Designing a Minibinder for a MarR Family Regulator

The target is a MarR family transcriptional regulator from Paenibacillaceae, or possibly one domain of it. The site lies along a helix near its amino terminus and the region just beyond.

Target sequence: METKEIVFRQLTAVIASAHQLHYEMLKDVPLDDLTPLQYEIMEFLWVKQPQTLSQISECKGISMPNTSREIKRLSELGFCQKLEDREDRRKQHIHLTELGEKRMSAVFDHMREHFYRRIRGIPEDKLGEVSAAMALLESTILRV

Starting binder sequence: PMSPRYRFYLRQLRQLIAFARELRREIEEARRRGEINRRAESSLGKTLSLIGIFAEFAREELERIRRQ

The two are predicted to dock like this:
Amino acid sequence: METKEIVFRQLTAVIASAHQLHYEMLKDVPLDDLTPLQYEIMEFLWVKQPQTLSQISECKGISMPNTSREIKRLSELGFCQKLEDREDRRKQHIHLTELGEKRMSAVFDHMREHFYRRIRGIPEDKLGEVSAAMALLESTILRV
Amino acid sequence: PMSPRYRFYLRQLRQLIAFARELRREIEEARRRGEINRRAESSLGKTLSLIGIFAEFAREELERIRRQ
């Protein structure tokens, strides 16, 4: 088997494992007053803000009417707000409020704690090897 | 003896199948509450696709071993 095919299959396995790990880190996070869809929108904003309604709709695969409705509900909860673009008043950028960012920071802290528990038994020198492997991947096949 | 690659594909399949079963339970639980668990449903779709991929990898590797 050629090396490029071996690497492709290894990457596919890493994607599968990362997909499961990400899901497991979040599954016990309390959503409280958020629906799962609202949480997904807040997570997207936390990573990628500012965003327009169109960008949220396209990225999350949600219709424009549903996107608008959920943004309105999140704004009423105090988690996000619209800001007008100085150069184009038709473009409104959505971002998290301070309250929304605090909420997502708490979610991220939960994910970090889960990750730390997962790696507790790994020696420091092995973590260093993992870090070097991550850097190699980012500089080569994961460069965007 | 089974090849290291074949054992690797089987380990991936075992993990993916176990994960798919957990996702189905979470989807069913949400449905009993009258809800849609979009995250679990999306994850299940991806997981089923990966199961198909690794099943093909395992089949190909087993075929290669038997030809040798």

The binder has 68 residues and meets the site with two helices. All structures and binding outcomes here come from computation, not from experiment. Each trial makes substitutions in the reference, the best design so far, and is compared with it.

Trial 1. The binder receives Phe19Asn, Glu26Arg and Ala40Val. All three original residues touch the target's Tyr23: Phe19 also meets Gln20, and Glu26 contributes a hydrogen bond. The predicted binding call is a large loss. The variant cannot be placed reliably on the target. Disrupting the pocket around Tyr23 is a plausible cause, but no single substitution can be blamed.

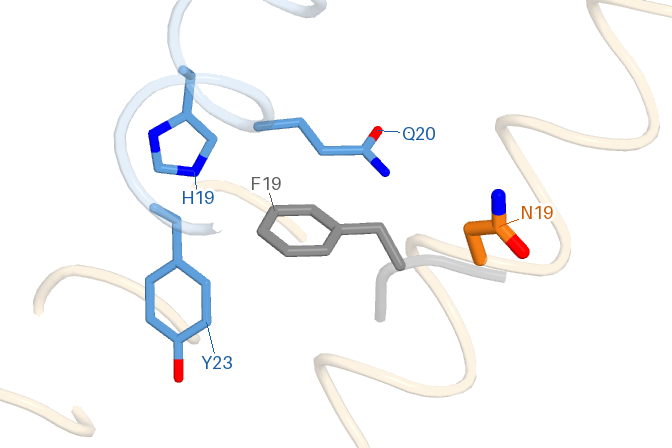
Phe19Asn beside the target's His19, Gln20 and Tyr23, with the old side chain gray, the new one orange and target residues blue. Here and below, any dashes link polar atoms that lie close in one sampled model; only those that persist from model to model count as bonds in the text.

Trial 2. Arg39Phe replaces an arginine in the binder's second helix that lies against the target's Tyr23 and Leu26. It is predicted to be beneficial for binding. The new ring contacts the target's Leu31, Thr35, Pro36 and Tyr39, a largely nonpolar patch that probably suits an aromatic group better than a charged one. This variant becomes the reference.

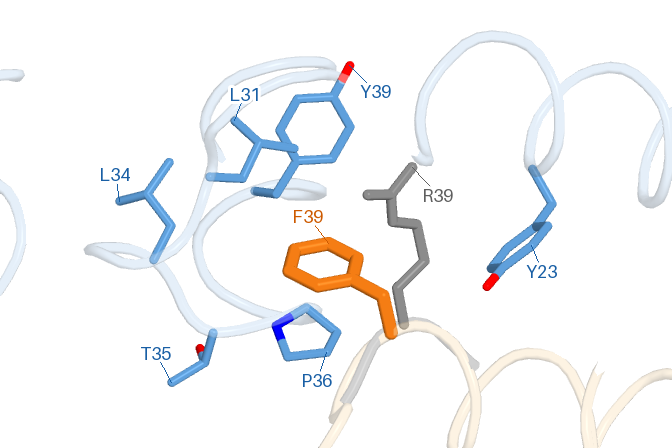
Arg39Phe with the target's Tyr23, Leu31, Thr35, Pro36 and Tyr39.

Trial 3. Tyr9Ile, Gln12Leu and Ser43Gly are combined. The binder's Tyr9 hydrogen-bonds to the target's Arg9, Gln12 touches its Ala13, and Ser43 hydrogen-bonds to its His19 while contacting Tyr23. Predicted affinity is severely compromised, and the binding geometry is uncertain. Two hydrogen-bonding hydroxyls disappear and glycine tends to loosen helices; either effect could contribute.

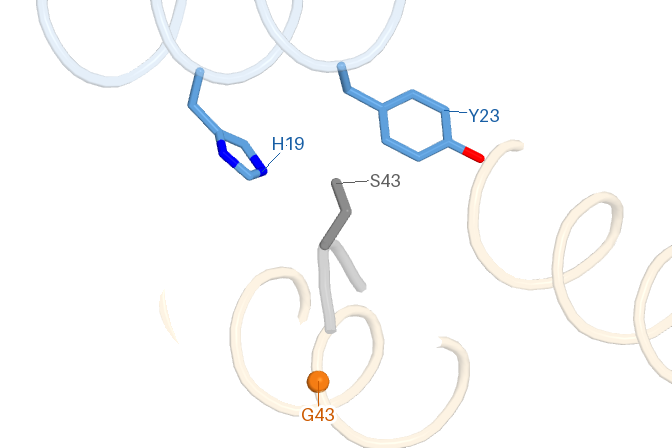
Ser43Gly with the target's His19 and Tyr23.

Trial 4. Tyr9Met, Leu23Val and Phe39Leu alter the binder's contacts with the target's Arg9, Tyr23 and the patch around Pro36, respectively. This form is expected to grip far less tightly, and no dependable complex emerges. All three replacements are hydrophobic but smaller, suggesting that hydrophobicity without fit is insufficient.

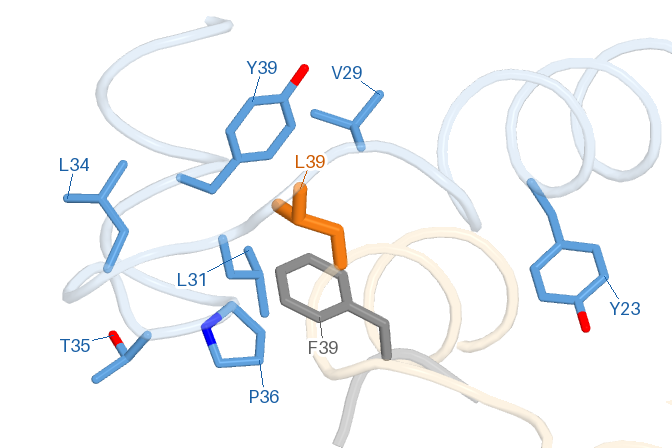
Phe39Leu among the target's Leu31, Thr35, Pro36 and Tyr39.

Trial 5. Thr47Tyr changes a residue in the binder's second helix that hydrogen-bonds to the target's His19. The computed call is a large loss, with no trustworthy placement. Tyrosine keeps a hydroxyl but carries it on a bulky ring, which probably cannot fit where threonine sits.

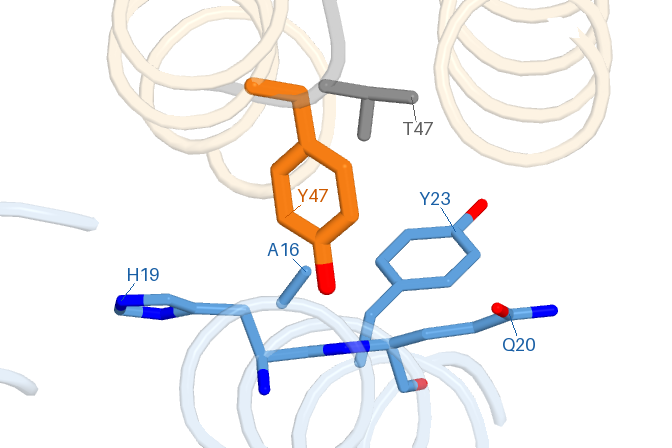
Thr47Tyr near the target's Ala16, His19, Gln20 and Tyr23.

Trial 6. Leu23Phe, Leu50Arg and Phe57Ile change binder residues resting on the target's Tyr23, Ala16 and Arg9, respectively. The set is predicted to be strongly detrimental, leaving the binder's position unresolved. Burying arginine's charge against an alanine could be costly, although the other substitutions may also matter.

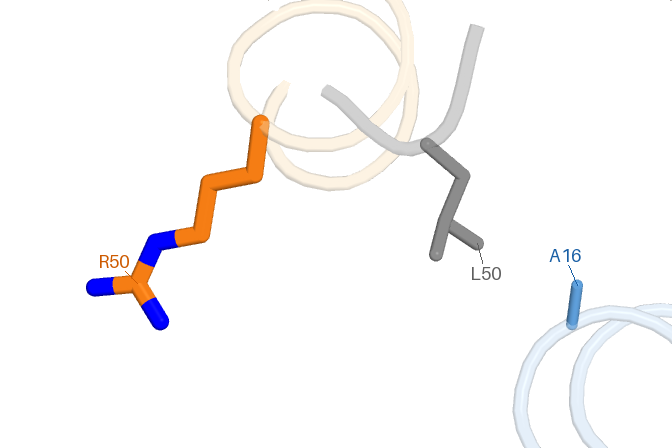
Leu50Arg opposite the target's Ala16.

Trial 7. Phe19Tyr adds a hydroxyl to the first-helix ring that lies against the target's Gln20 and Tyr23. Modelled affinity is severely compromised, and the variant finds no convincing fit. Such sensitivity suggests a snug pocket, with little room or no hydrogen-bond partner for the added group.

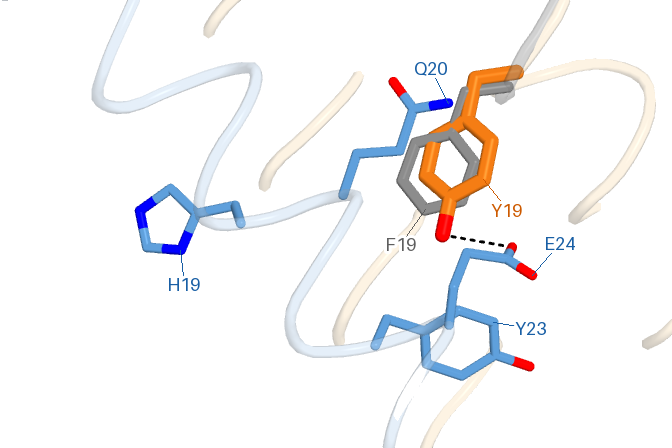
Phe19Tyr beside the target's His19, Gln20, Tyr23 and Glu24.

Trial 8. Phe19Gln and Leu23Val, both at the binder's contact with the target's Tyr23, accompany Ser42Phe, whose serine touches the target's Pro36. This form is predicted to grip much less tightly, and its arrangement on the target is uncertain. Lost coverage of Tyr23 and crowding at Pro36 are both possible explanations.

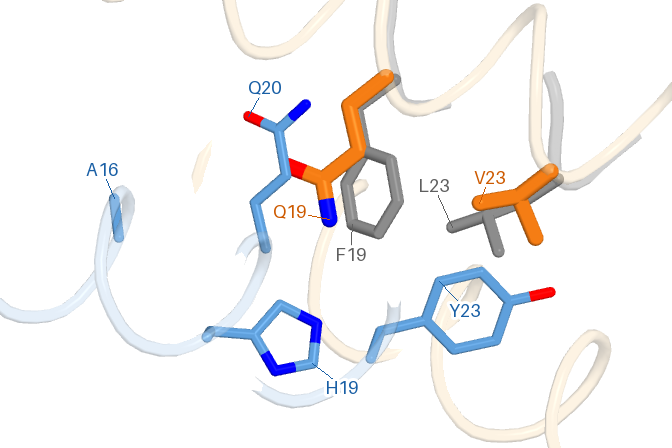
Phe19Gln and Leu23Val with the target's Ala16, His19, Gln20 and Tyr23.

Trial 9. Phe19Val puts a short, branched side chain in place of the ring against the target's Gln20 and Tyr23. The predicted call is a large loss, without a reliable binding mode. Valine probably leaves the pocket underfilled. Taken with Phe19Tyr, this points to a need for phenylalanine's particular size and nonpolar surface.

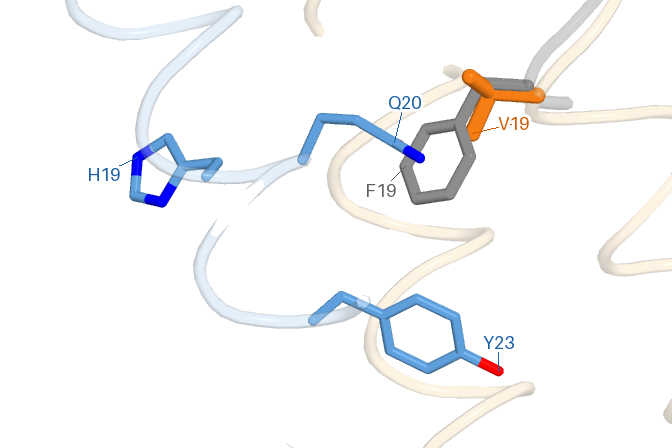
Phe19Val with the target's His19, Gln20 and Tyr23.

Trial 10. Leu50Met exchanges the second-helix residue that covers the target's Ala16. It is predicted to be roughly neutral for binding. Methionine keeps that contact and reaches the target's His19, while the binder's Thr47 loses its hydrogen bond to that histidine. These effects may offset each other, and the reference keeps leucine.

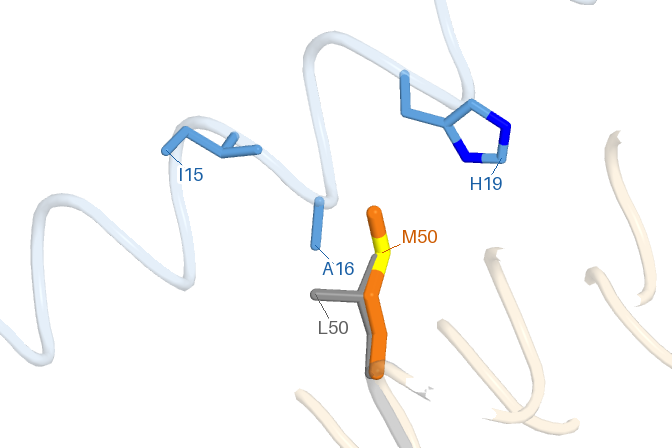
Leu50Met near the target's Ile15, Ala16 and His19.

Trial 11. Phe8Tyr, Phe19Arg and Phe54His modify three binder rings. Phe8 touches the target's Ala13, Phe19 its Gln20 and Tyr23, and Phe54 its Thr12 and Ala13. Computed affinity is severely compromised, and no credible complex forms. Each substitution adds polarity to a nonpolar contact, though the sensitive position 19 might account for the result alone.

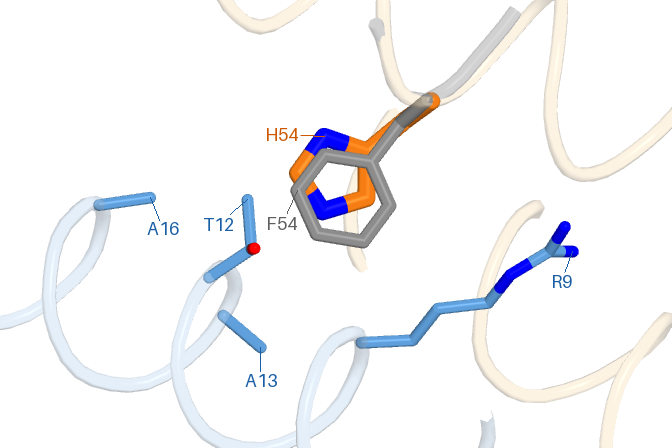
Phe54His facing the target's Arg9, Thr12, Ala13 and Ala16.

Trial 12. Gln12Asn, Ser42Ala and Phe57Trp change binder residues touching the target's Ala13, Pro36 and Arg9, respectively. This form is predicted to grip more tightly. Trp57 spans the target's Phe8, Arg9 and Thr12, Ala42 stays against Pro36, and Asn12 only grazes Ala13. Elsewhere, the binder's Phe8 gains contact with the target's Gln10, Gln15 hydrogen-bonds to its Gln20, and Ala40 settles against its Tyr23. Tryptophan's broader ring may help, but its share cannot be isolated. All three substitutions enter the reference.

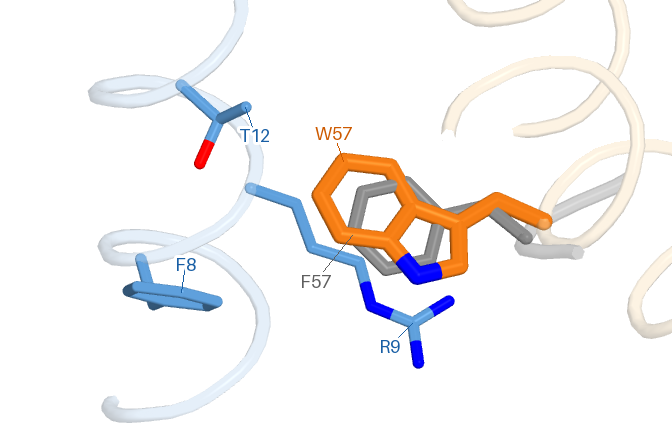
Phe57Trp with the target's Phe8, Arg9 and Thr12.

Trial 13. Leu23Phe, Glu60Lys and Arg64Lys are combined. The binder's Leu23 touches the target's Tyr23, Glu60 forms a salt bridge with its Arg9, and Arg64 has no persistent partner on it. The modelled call is a large loss, with the placement in doubt. Lys60 could repel Arg9, and the larger Phe23 could crowd Tyr23.

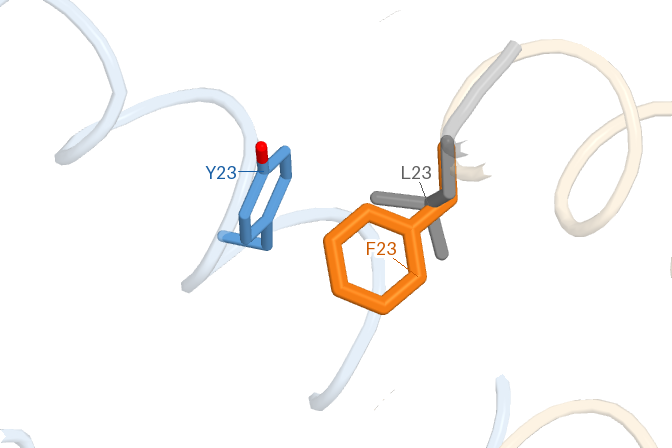
Leu23Phe beside the target's Tyr23.

Trial 14. Asn12Met replaces a binder residue that just brushes the target's Ala13, while Leu23Val and Phe39Leu alter the contacts with its Tyr23 and the Pro36 patch. The combination is predicted to be strongly detrimental and yields no dependable geometry. Sharing the latter two substitutions with trial 4 casts suspicion on that pair without separating them.

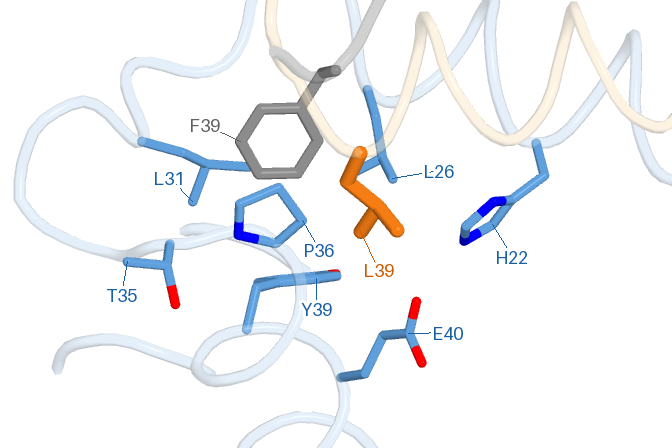
Phe39Leu with the target's Leu26, Leu31, Thr35, Pro36 and Tyr39.

Trial 15. Ala40Ile enlarges a second-helix residue whose methyl group meets the target's Tyr23. Predicted affinity is severely compromised, and the binder cannot be positioned with assurance. The space probably admits only a small side chain, a reading consistent with valine here in trial 1.

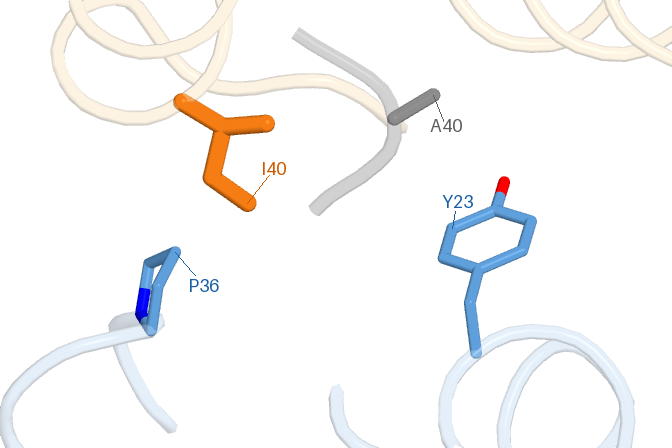
Ala40Ile near the target's Tyr23 and Pro36.

Trial 16. Leu50Met is tried in the updated reference, where leucine still covers the target's Ala16. This form is expected to grip about as tightly. Methionine now contacts only Ala16, apparently doing the same job with a similar nonpolar volume. Leucine is retained.

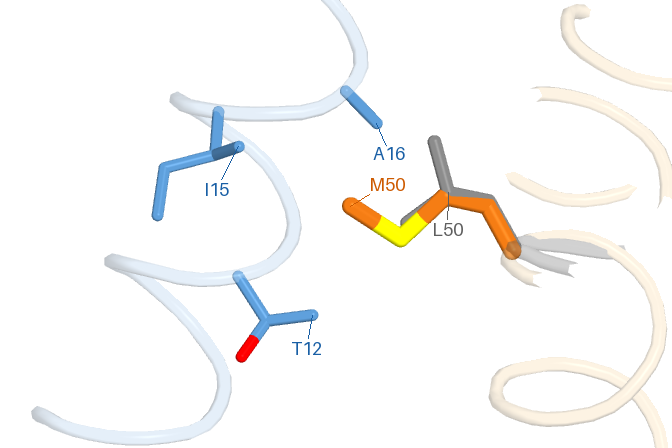
Leu50Met with the target's Thr12, Ile15 and Ala16.

Trial 17. Phe19His, Glu26Gly and Leu50Ile are made together. The binder's Phe19 meets the target's Gln20 and Tyr23, Glu26 hydrogen-bonds to Tyr23 and forms a salt bridge with Lys27, and Leu50 covers Ala16. The computed call is a large loss, with no well-defined complex. A more polar ring, a missing carboxylate and altered branching could each contribute.

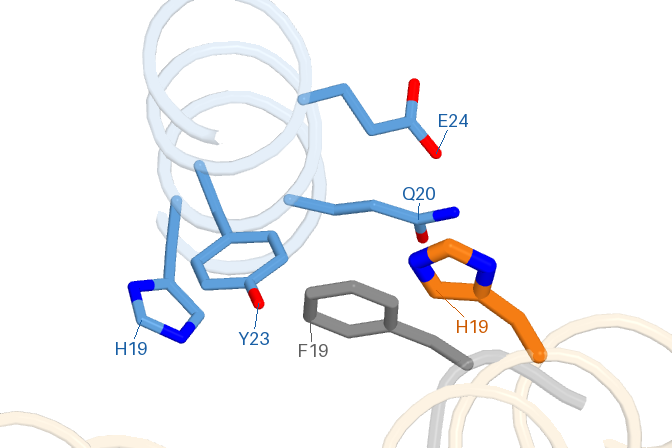
Phe19His beside the target's His19, Gln20, Tyr23 and Glu24.

Trial 18. Phe8Met replaces the binder's first-helix ring that rests on the target's Gln10 and Ala13. It is predicted to be strongly detrimental, leaving no reliable placement. A flexible chain probably cannot reproduce the broad, rigid cover that the ring provides.

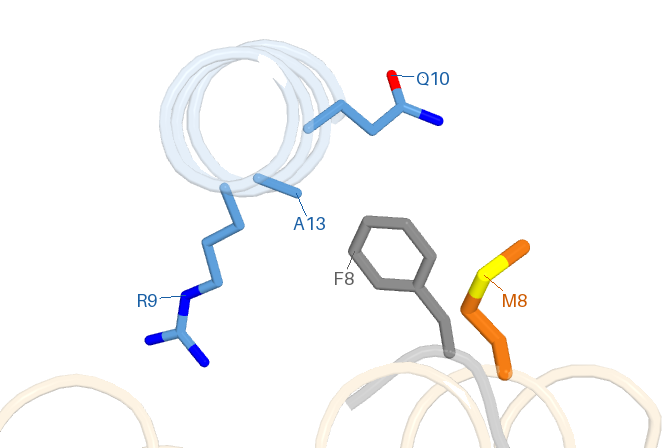
Phe8Met near the target's Arg9, Gln10 and Ala13.

Trial 19. Phe19Met, Glu22Tyr and Phe54Asn are combined. The binder's Phe19 touches the target's Gln20 and Tyr23, and Phe54 its Thr12 and Ala13. Glu22 forms a salt bridge with the target's Lys27 but lies near the like-charged Glu24. Modelled affinity is severely compromised, and the geometry is unresolved. Losing two rings and a salt bridge may outweigh any relief from repulsion.

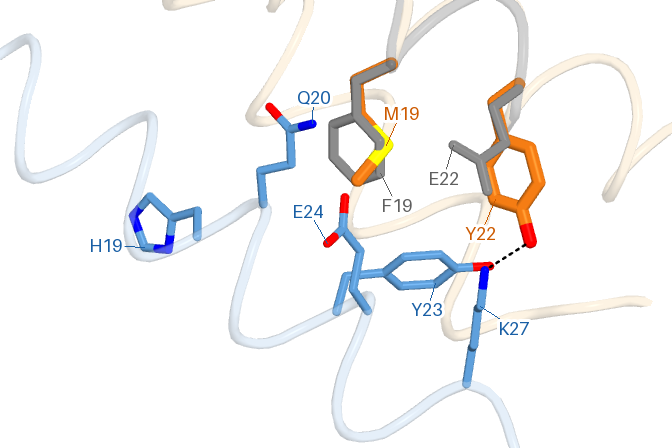
Phe19Met and Glu22Tyr with the target's Gln20, Tyr23, Glu24 and Lys27.

The best design is that of trial 12, carrying Gln12Asn, Arg39Phe, Ser42Ala and Phe57Trp. It is predicted to bind far better than the starting design, and its interface is modelled with confidence.

Final binder sequence: PMSPRYRFYLRNLRQLIAFARELRREIEEARRRGEINRFAEASLGKTLSLIGIFAEWAREELERIRRQ

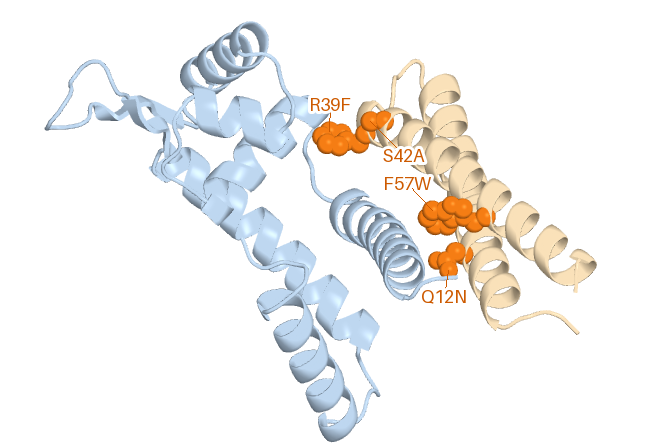
The whole final complex, with the target pale blue, the binder pale orange and side chains that differ from the start as orange spheres.

For this target, the predictions favor a line of closely fitted nonpolar side chains, many of them aromatic. The clearest cases on the binder are Phe8 over the target's Gln10 and Ala13, Phe19 against its Gln20 and Tyr23, and Phe39 on its Leu31, Thr35, Pro36 and Tyr39. Binder position 40 should stay small beside the target's Tyr23, and position 50 accepts leucine or methionine over its Ala16. The binder's Leu23, Phe54 and Trp57 extend this surface, although they were varied only in combinations.

Polar contacts in the best model are also worth keeping, though none was tested alone. The binder's Tyr9 and Glu60 engage the target's Arg9, Gln15 its Gln20, Ser43 its His19, and Glu22 and Glu26 its Lys27, with Glu26 also bonding to Tyr23. The predictions argue against bulk at binder positions 40 and 47, against giving up the ring at 8, and against replacing Phe19, even with tyrosine.